# Side-chain swaps in a minibinder for a DUF4157 domain-containing protein

The target was a DUF4157 domain-containing protein from Acidimicrobiia.

Target sequence: MSLFSSIRTIGSALGIRGSDVLEVGCSLGRTIYFETKRAAQIANVLAKRRELLPETKTRLSLIFPELDVGRIRYRTHCRLPANRFNQGGSVYAMTFGYTIYWRGAFDETNDADFVNFIHEVFHVDQVRRFGGERGFACEYGKGYLAGNGVLPSYIRNPTRYHRNPLEADAYSFEAKFQDERGRVAPELLP

Starting binder: MNVFGIPFDDFVDTTADKLTDDLIETFQKNLSPEERAKLFKATRSLVARTVRAVLHGMPPDDD

All structures and binding outcomes here were computed by a predictive model, not measured.

## The first helix

L23V ranked far lower than the starting binder, which remained the reference. In the binder's first helix, leucine had reached target L14, V24 and S27, whereas valine kept only L14. The shorter side chain probably left this largely nonpolar patch underfilled.

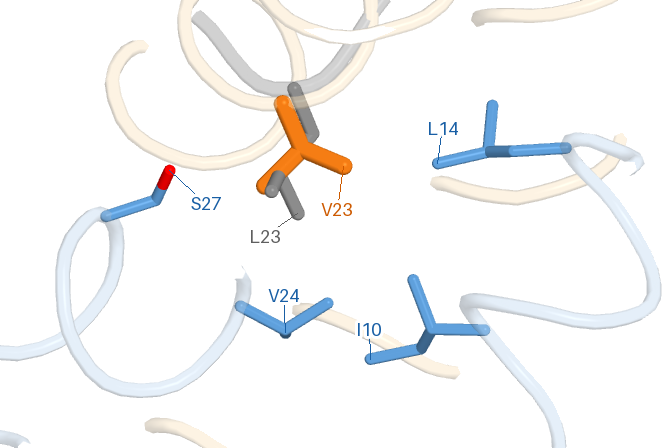
L23V beside target I10, L14, V24 and S27, with the old side chain gray, the new one orange and target residues blue. These views use one predicted model apiece and draw its polar contacts as dashes; a bond that most other predictions lack is treated as absent in the text.

The F11Y design ranked lower and was dropped. Phenylalanine, also in the first helix, had rested against target E35 and T36, while tyrosine hydrogen-bonded to T36, including its backbone. Those bonds may not have repaid the lost packing and the cost of taking a hydroxyl out of water.

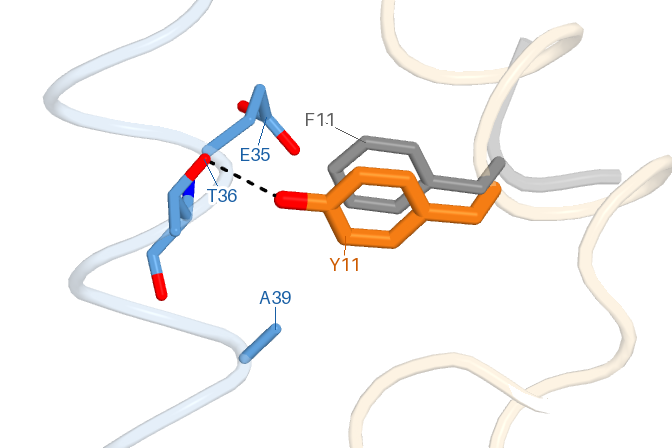
F11Y with target E35, T36 and A39.

F27W left the ranking about the same, so the reference stood. At the end of the first helix, both rings lay against target I16 and E23, and the larger one found no new partner.

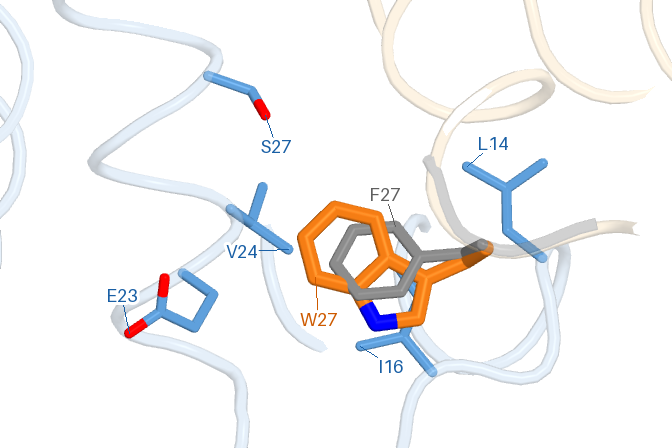
F27W near target L14, I16, E23, V24 and S27.

## The N-terminal loop and contacts along the helices

F4L also ranked about level and was not kept. From the binder's N-terminal loop, phenylalanine had occupied a pocket formed by target T36, A39, A40, A43, R79, L80, P81 and M94. Leucine retained A39, A40, L80 and P81, and this nonpolar core apparently sufficed.

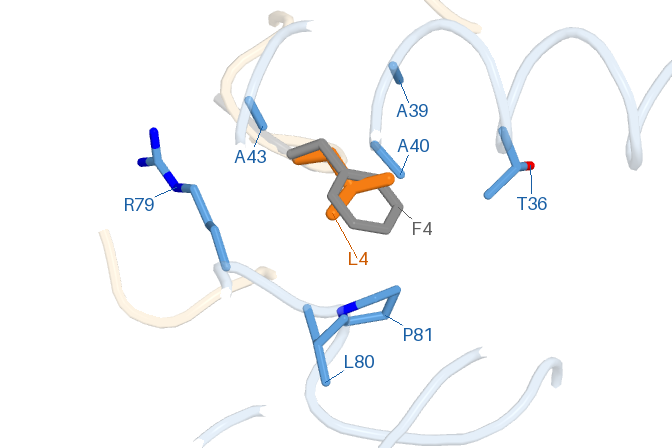
F4L among target T36, A39, A40, A43, R79, L80 and P81.

Together, F4Y/L39V ranked lower and were discarded. Tyrosine kept the pocket contacts apart from target M94. In the binder's second helix, valine only grazed target L14, which leucine had pressed against. Either swap could have been responsible.

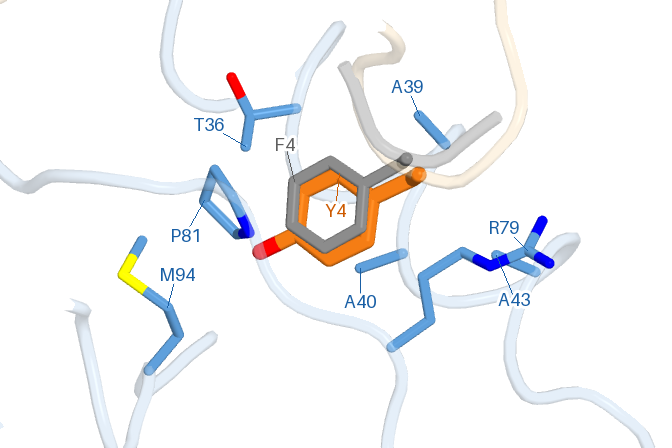
F4Y with target T36, A39, A40, A43, R79, P81 and M94.

T15V/D61T ranked higher and became the reference. In the first helix, threonine had touched target I32, while valine, similar in shape but nonpolar, met T31 and E35. In the binder's tail, threonine replaced aspartate's salt bridge to target R79 with packing against R79 and L80. Both swaps reduced polarity at the interface, which may have helped, but their effects could not be separated.

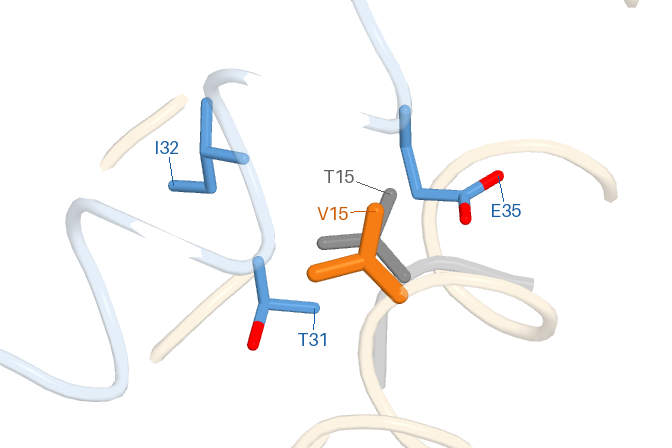
T15V beside target T31, I32 and E35.

On its own, F4Y ranked lower than the new reference and was not adopted. Tyrosine again lost target M94, but leucine had lost it without penalty. The likelier cause was a polar hydroxyl in a mostly nonpolar pocket.

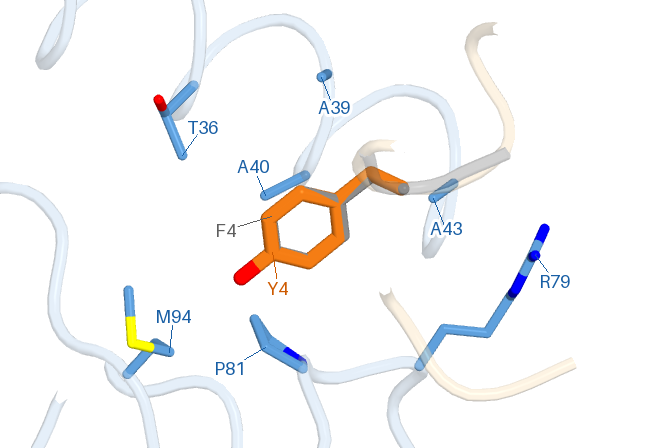
The single F4Y swap amid target T36, A39, A40, A43, R79, P81 and M94.

## The end of the second helix and the loops

With H56F the design ranked higher, and it took over as the reference. Histidine, at the end of the second helix, had no stable partner, whereas phenylalanine settled against target P81 and A82, a nonpolar surface that plausibly suited the ring. The pose also shifted, bringing binder V15 onto target I32 and binder F27 onto target L14 and D20, so the gain may not have been purely local.

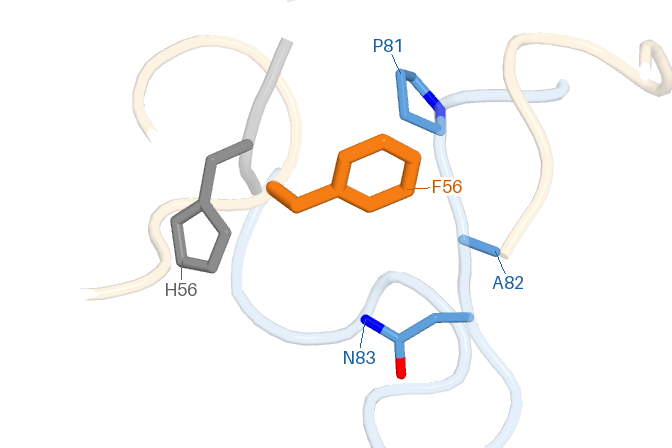
H56F near target P81, A82 and N83, with the old binder overlaid on the new pose.

V3L/G57A ranked far lower and was rejected. In the N-terminal loop, valine had brushed target A39, and leucine made no lasting contact. Just past the second helix, glycine had skimmed target Y161, while alanine skimmed Y144. The binder moved, separating its V15 from target I32 and its F27 and K29 from target L14. Alanine may have restricted a turn that needed glycine, though neither swap was tested alone.

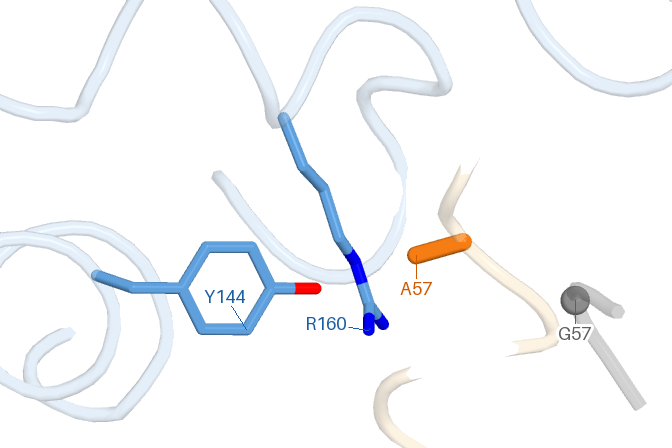
G57A with target Y144 and R160, the old binder laid onto the new pose.

The pair N2D/P59V ranked far lower, leaving the reference unchanged. Near the N-terminus, aspartate formed a salt bridge with target R79, where asparagine had only grazed P81. In the tail, valine lost proline's faint contact with target Y161. The pose shifted, again breaking those contacts with target I32 and L14, and the new salt bridge evidently did not compensate.

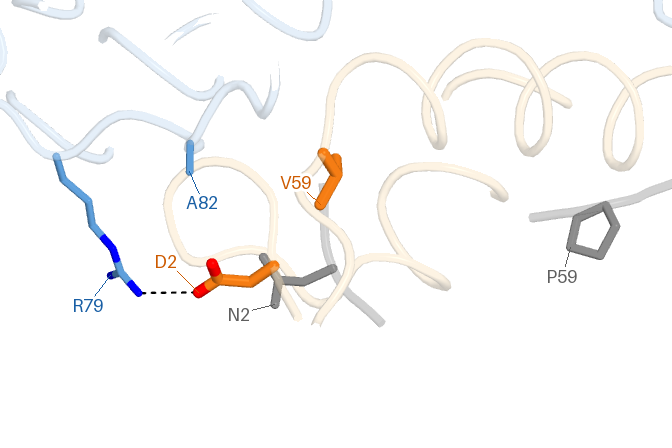
P59V and N2D with target R79 and A82, the old binder superimposed on the new pose.

## Around the target's N-terminal helix

F27N made little difference to the ranking and was not carried forward. Asparagine kept target L14 and I16 but gave up D20 and E23. Since tryptophan had also been tolerated, this position seemed to depend little on size or aromatic character.

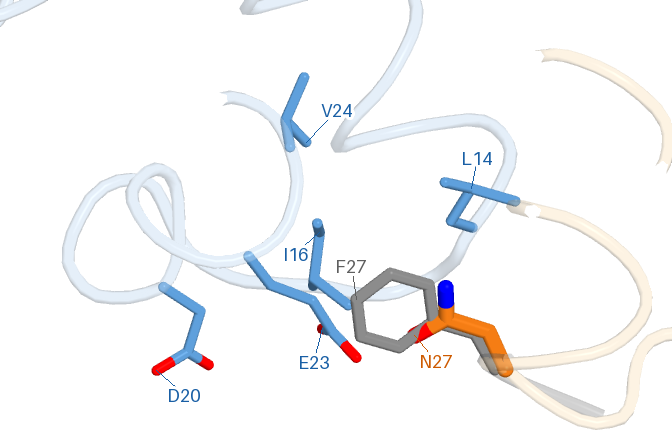
F27N beside target L14, I16, D20, E23 and V24.

For A42R the ranking was far lower, and the reference stayed. Alanine in the second helix had sat against target T9 and I10, but arginine made only glancing contact with A13. A long, charged side chain probably could not fit there, consistent with a shifted pose that pulled binder F27 and K29 off target L14.

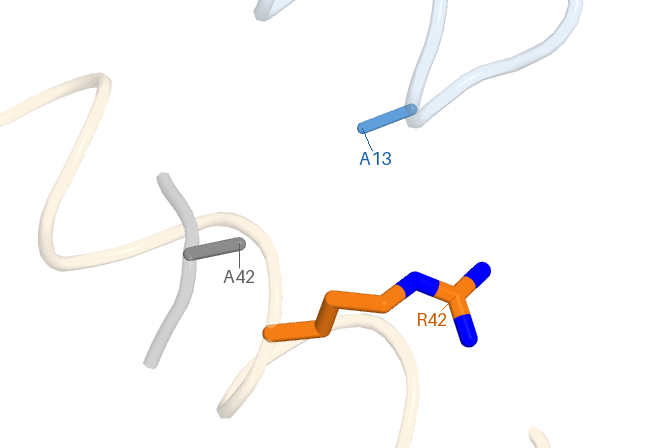
A42R near target A13, with the old binder overlaid on the new pose.

K29D ranked about the same and was set aside. In the loop between the binder's helices, aspartate still touched target L14 but lost lysine's hydrogen bond to its backbone. Neither that bond nor the positive charge appeared essential.

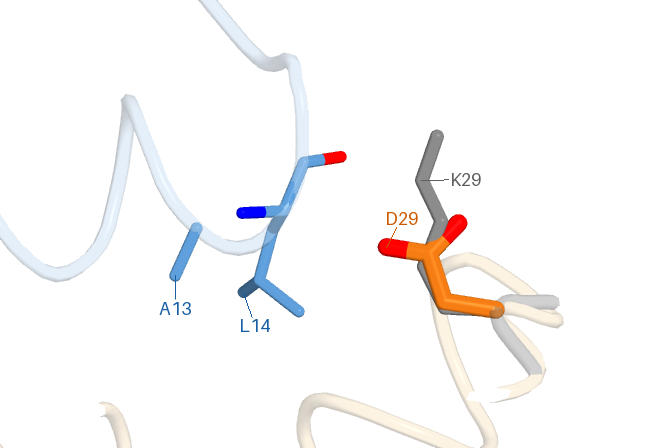
K29D with target A13 and L14.

## The faces of both helices

K18T/P59M ranked on a par with the reference, which was retained. In the first helix, lysine had formed a salt bridge with target E35 while lying near the like-charged R38. Threonine touched target T31 instead, perhaps shedding attraction and repulsion together. Methionine in the tail had no steady partner. Proline thus looked dispensable, which pointed toward N2D in the earlier pair without excluding a problem specific to valine.

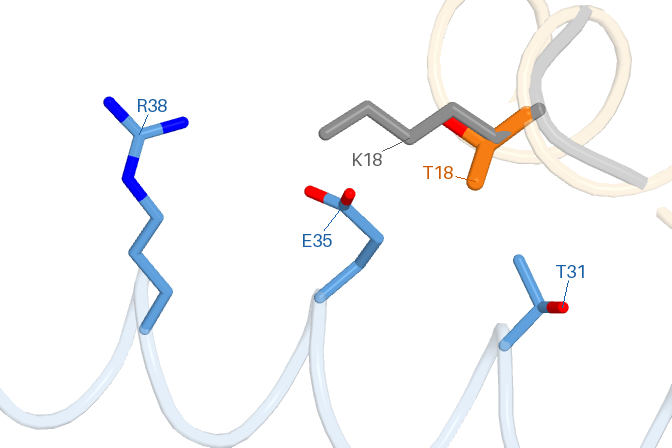
K18T beside target T31, E35 and R38.

G5S/L46Q ranked far lower and was dropped. In the N-terminal loop, serine lost glycine's light touch on target R79. In the second helix, leucine had nestled among target I7, I10 and L28, whereas glutamine met T9 and I10 and hydrogen-bonded to S6. The pose changed, and binder F4 lost target A40, L80 and M94. A polar group in a hydrophobic cluster, a stiffer loop, or both could explain the fall.

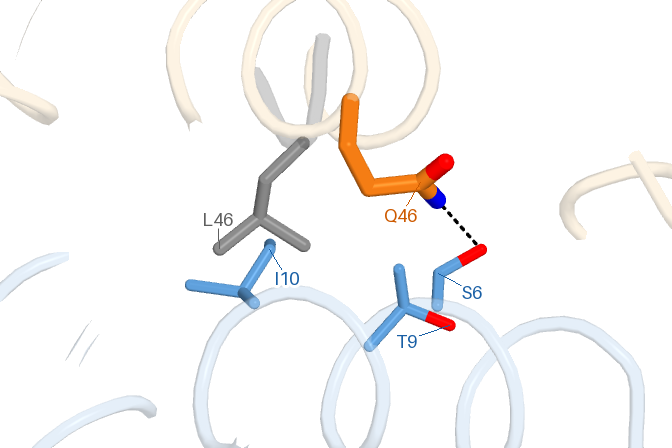
L46Q with target S6, T9 and I10, the old binder laid onto the new pose.

V15M ranked about level and was not kept. Methionine met the same target residues as valine, T31, I32 and E35, so its extra length seemed to add nothing.

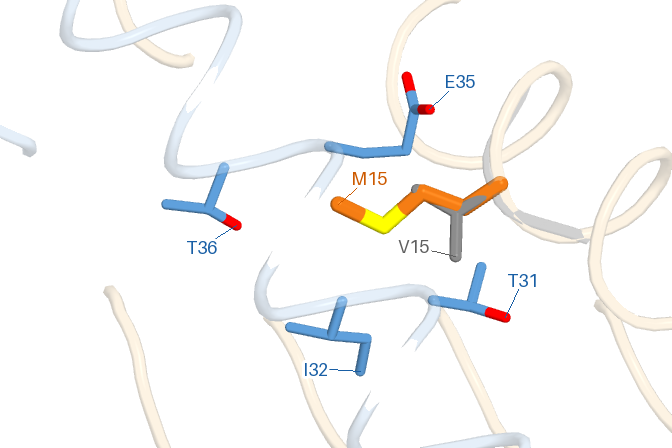
V15M among target T31, I32, E35 and T36.

## What the target wanted

The best design carried T15V/D61T/H56F. It ranked far higher than the start, with a confidently predicted interface.

Final binder: MNVFGIPFDDFVDTVADKLTDDLIETFQKNLSPEERAKLFKATRSLVARTVRAVLFGMPPTDD

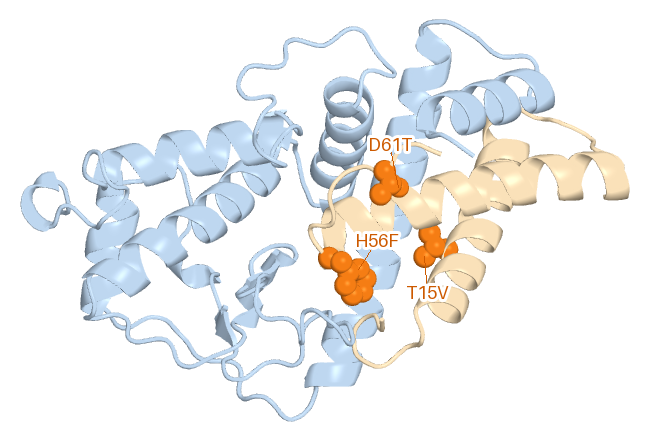
The final complex, with the target pale blue, the binder pale orange and side chains that differ from the start as orange spheres.

The predictions favored nonpolar side chains sized to their sites. Binder position 23 needed leucine's reach toward target L14 and V24, and position 42 suited a small residue against target T9 and I10. Position 4 took phenylalanine or leucine in the pocket around target A40 and L80. Phenylalanine was preferred at position 11, beside target E35 and T36, and at position 56, against target P81 and A82.

Valine or methionine served at binder position 15. Paired swaps gave weaker support for keeping binder L39, L46 and T61, along with N2, V3, G5 and G57 in the loops. Binder L19 against target L28, and the salt bridge from binder D22 to target R30, were present at both start and finish but went untested. Binder positions 27 and 29, and probably 18 and 59, were permissive.

The predictions disfavored tyrosine at binder positions 4 and 11, valine at 23 and arginine at 42. They also argued against trading nonpolar packing for a new hydrogen bond.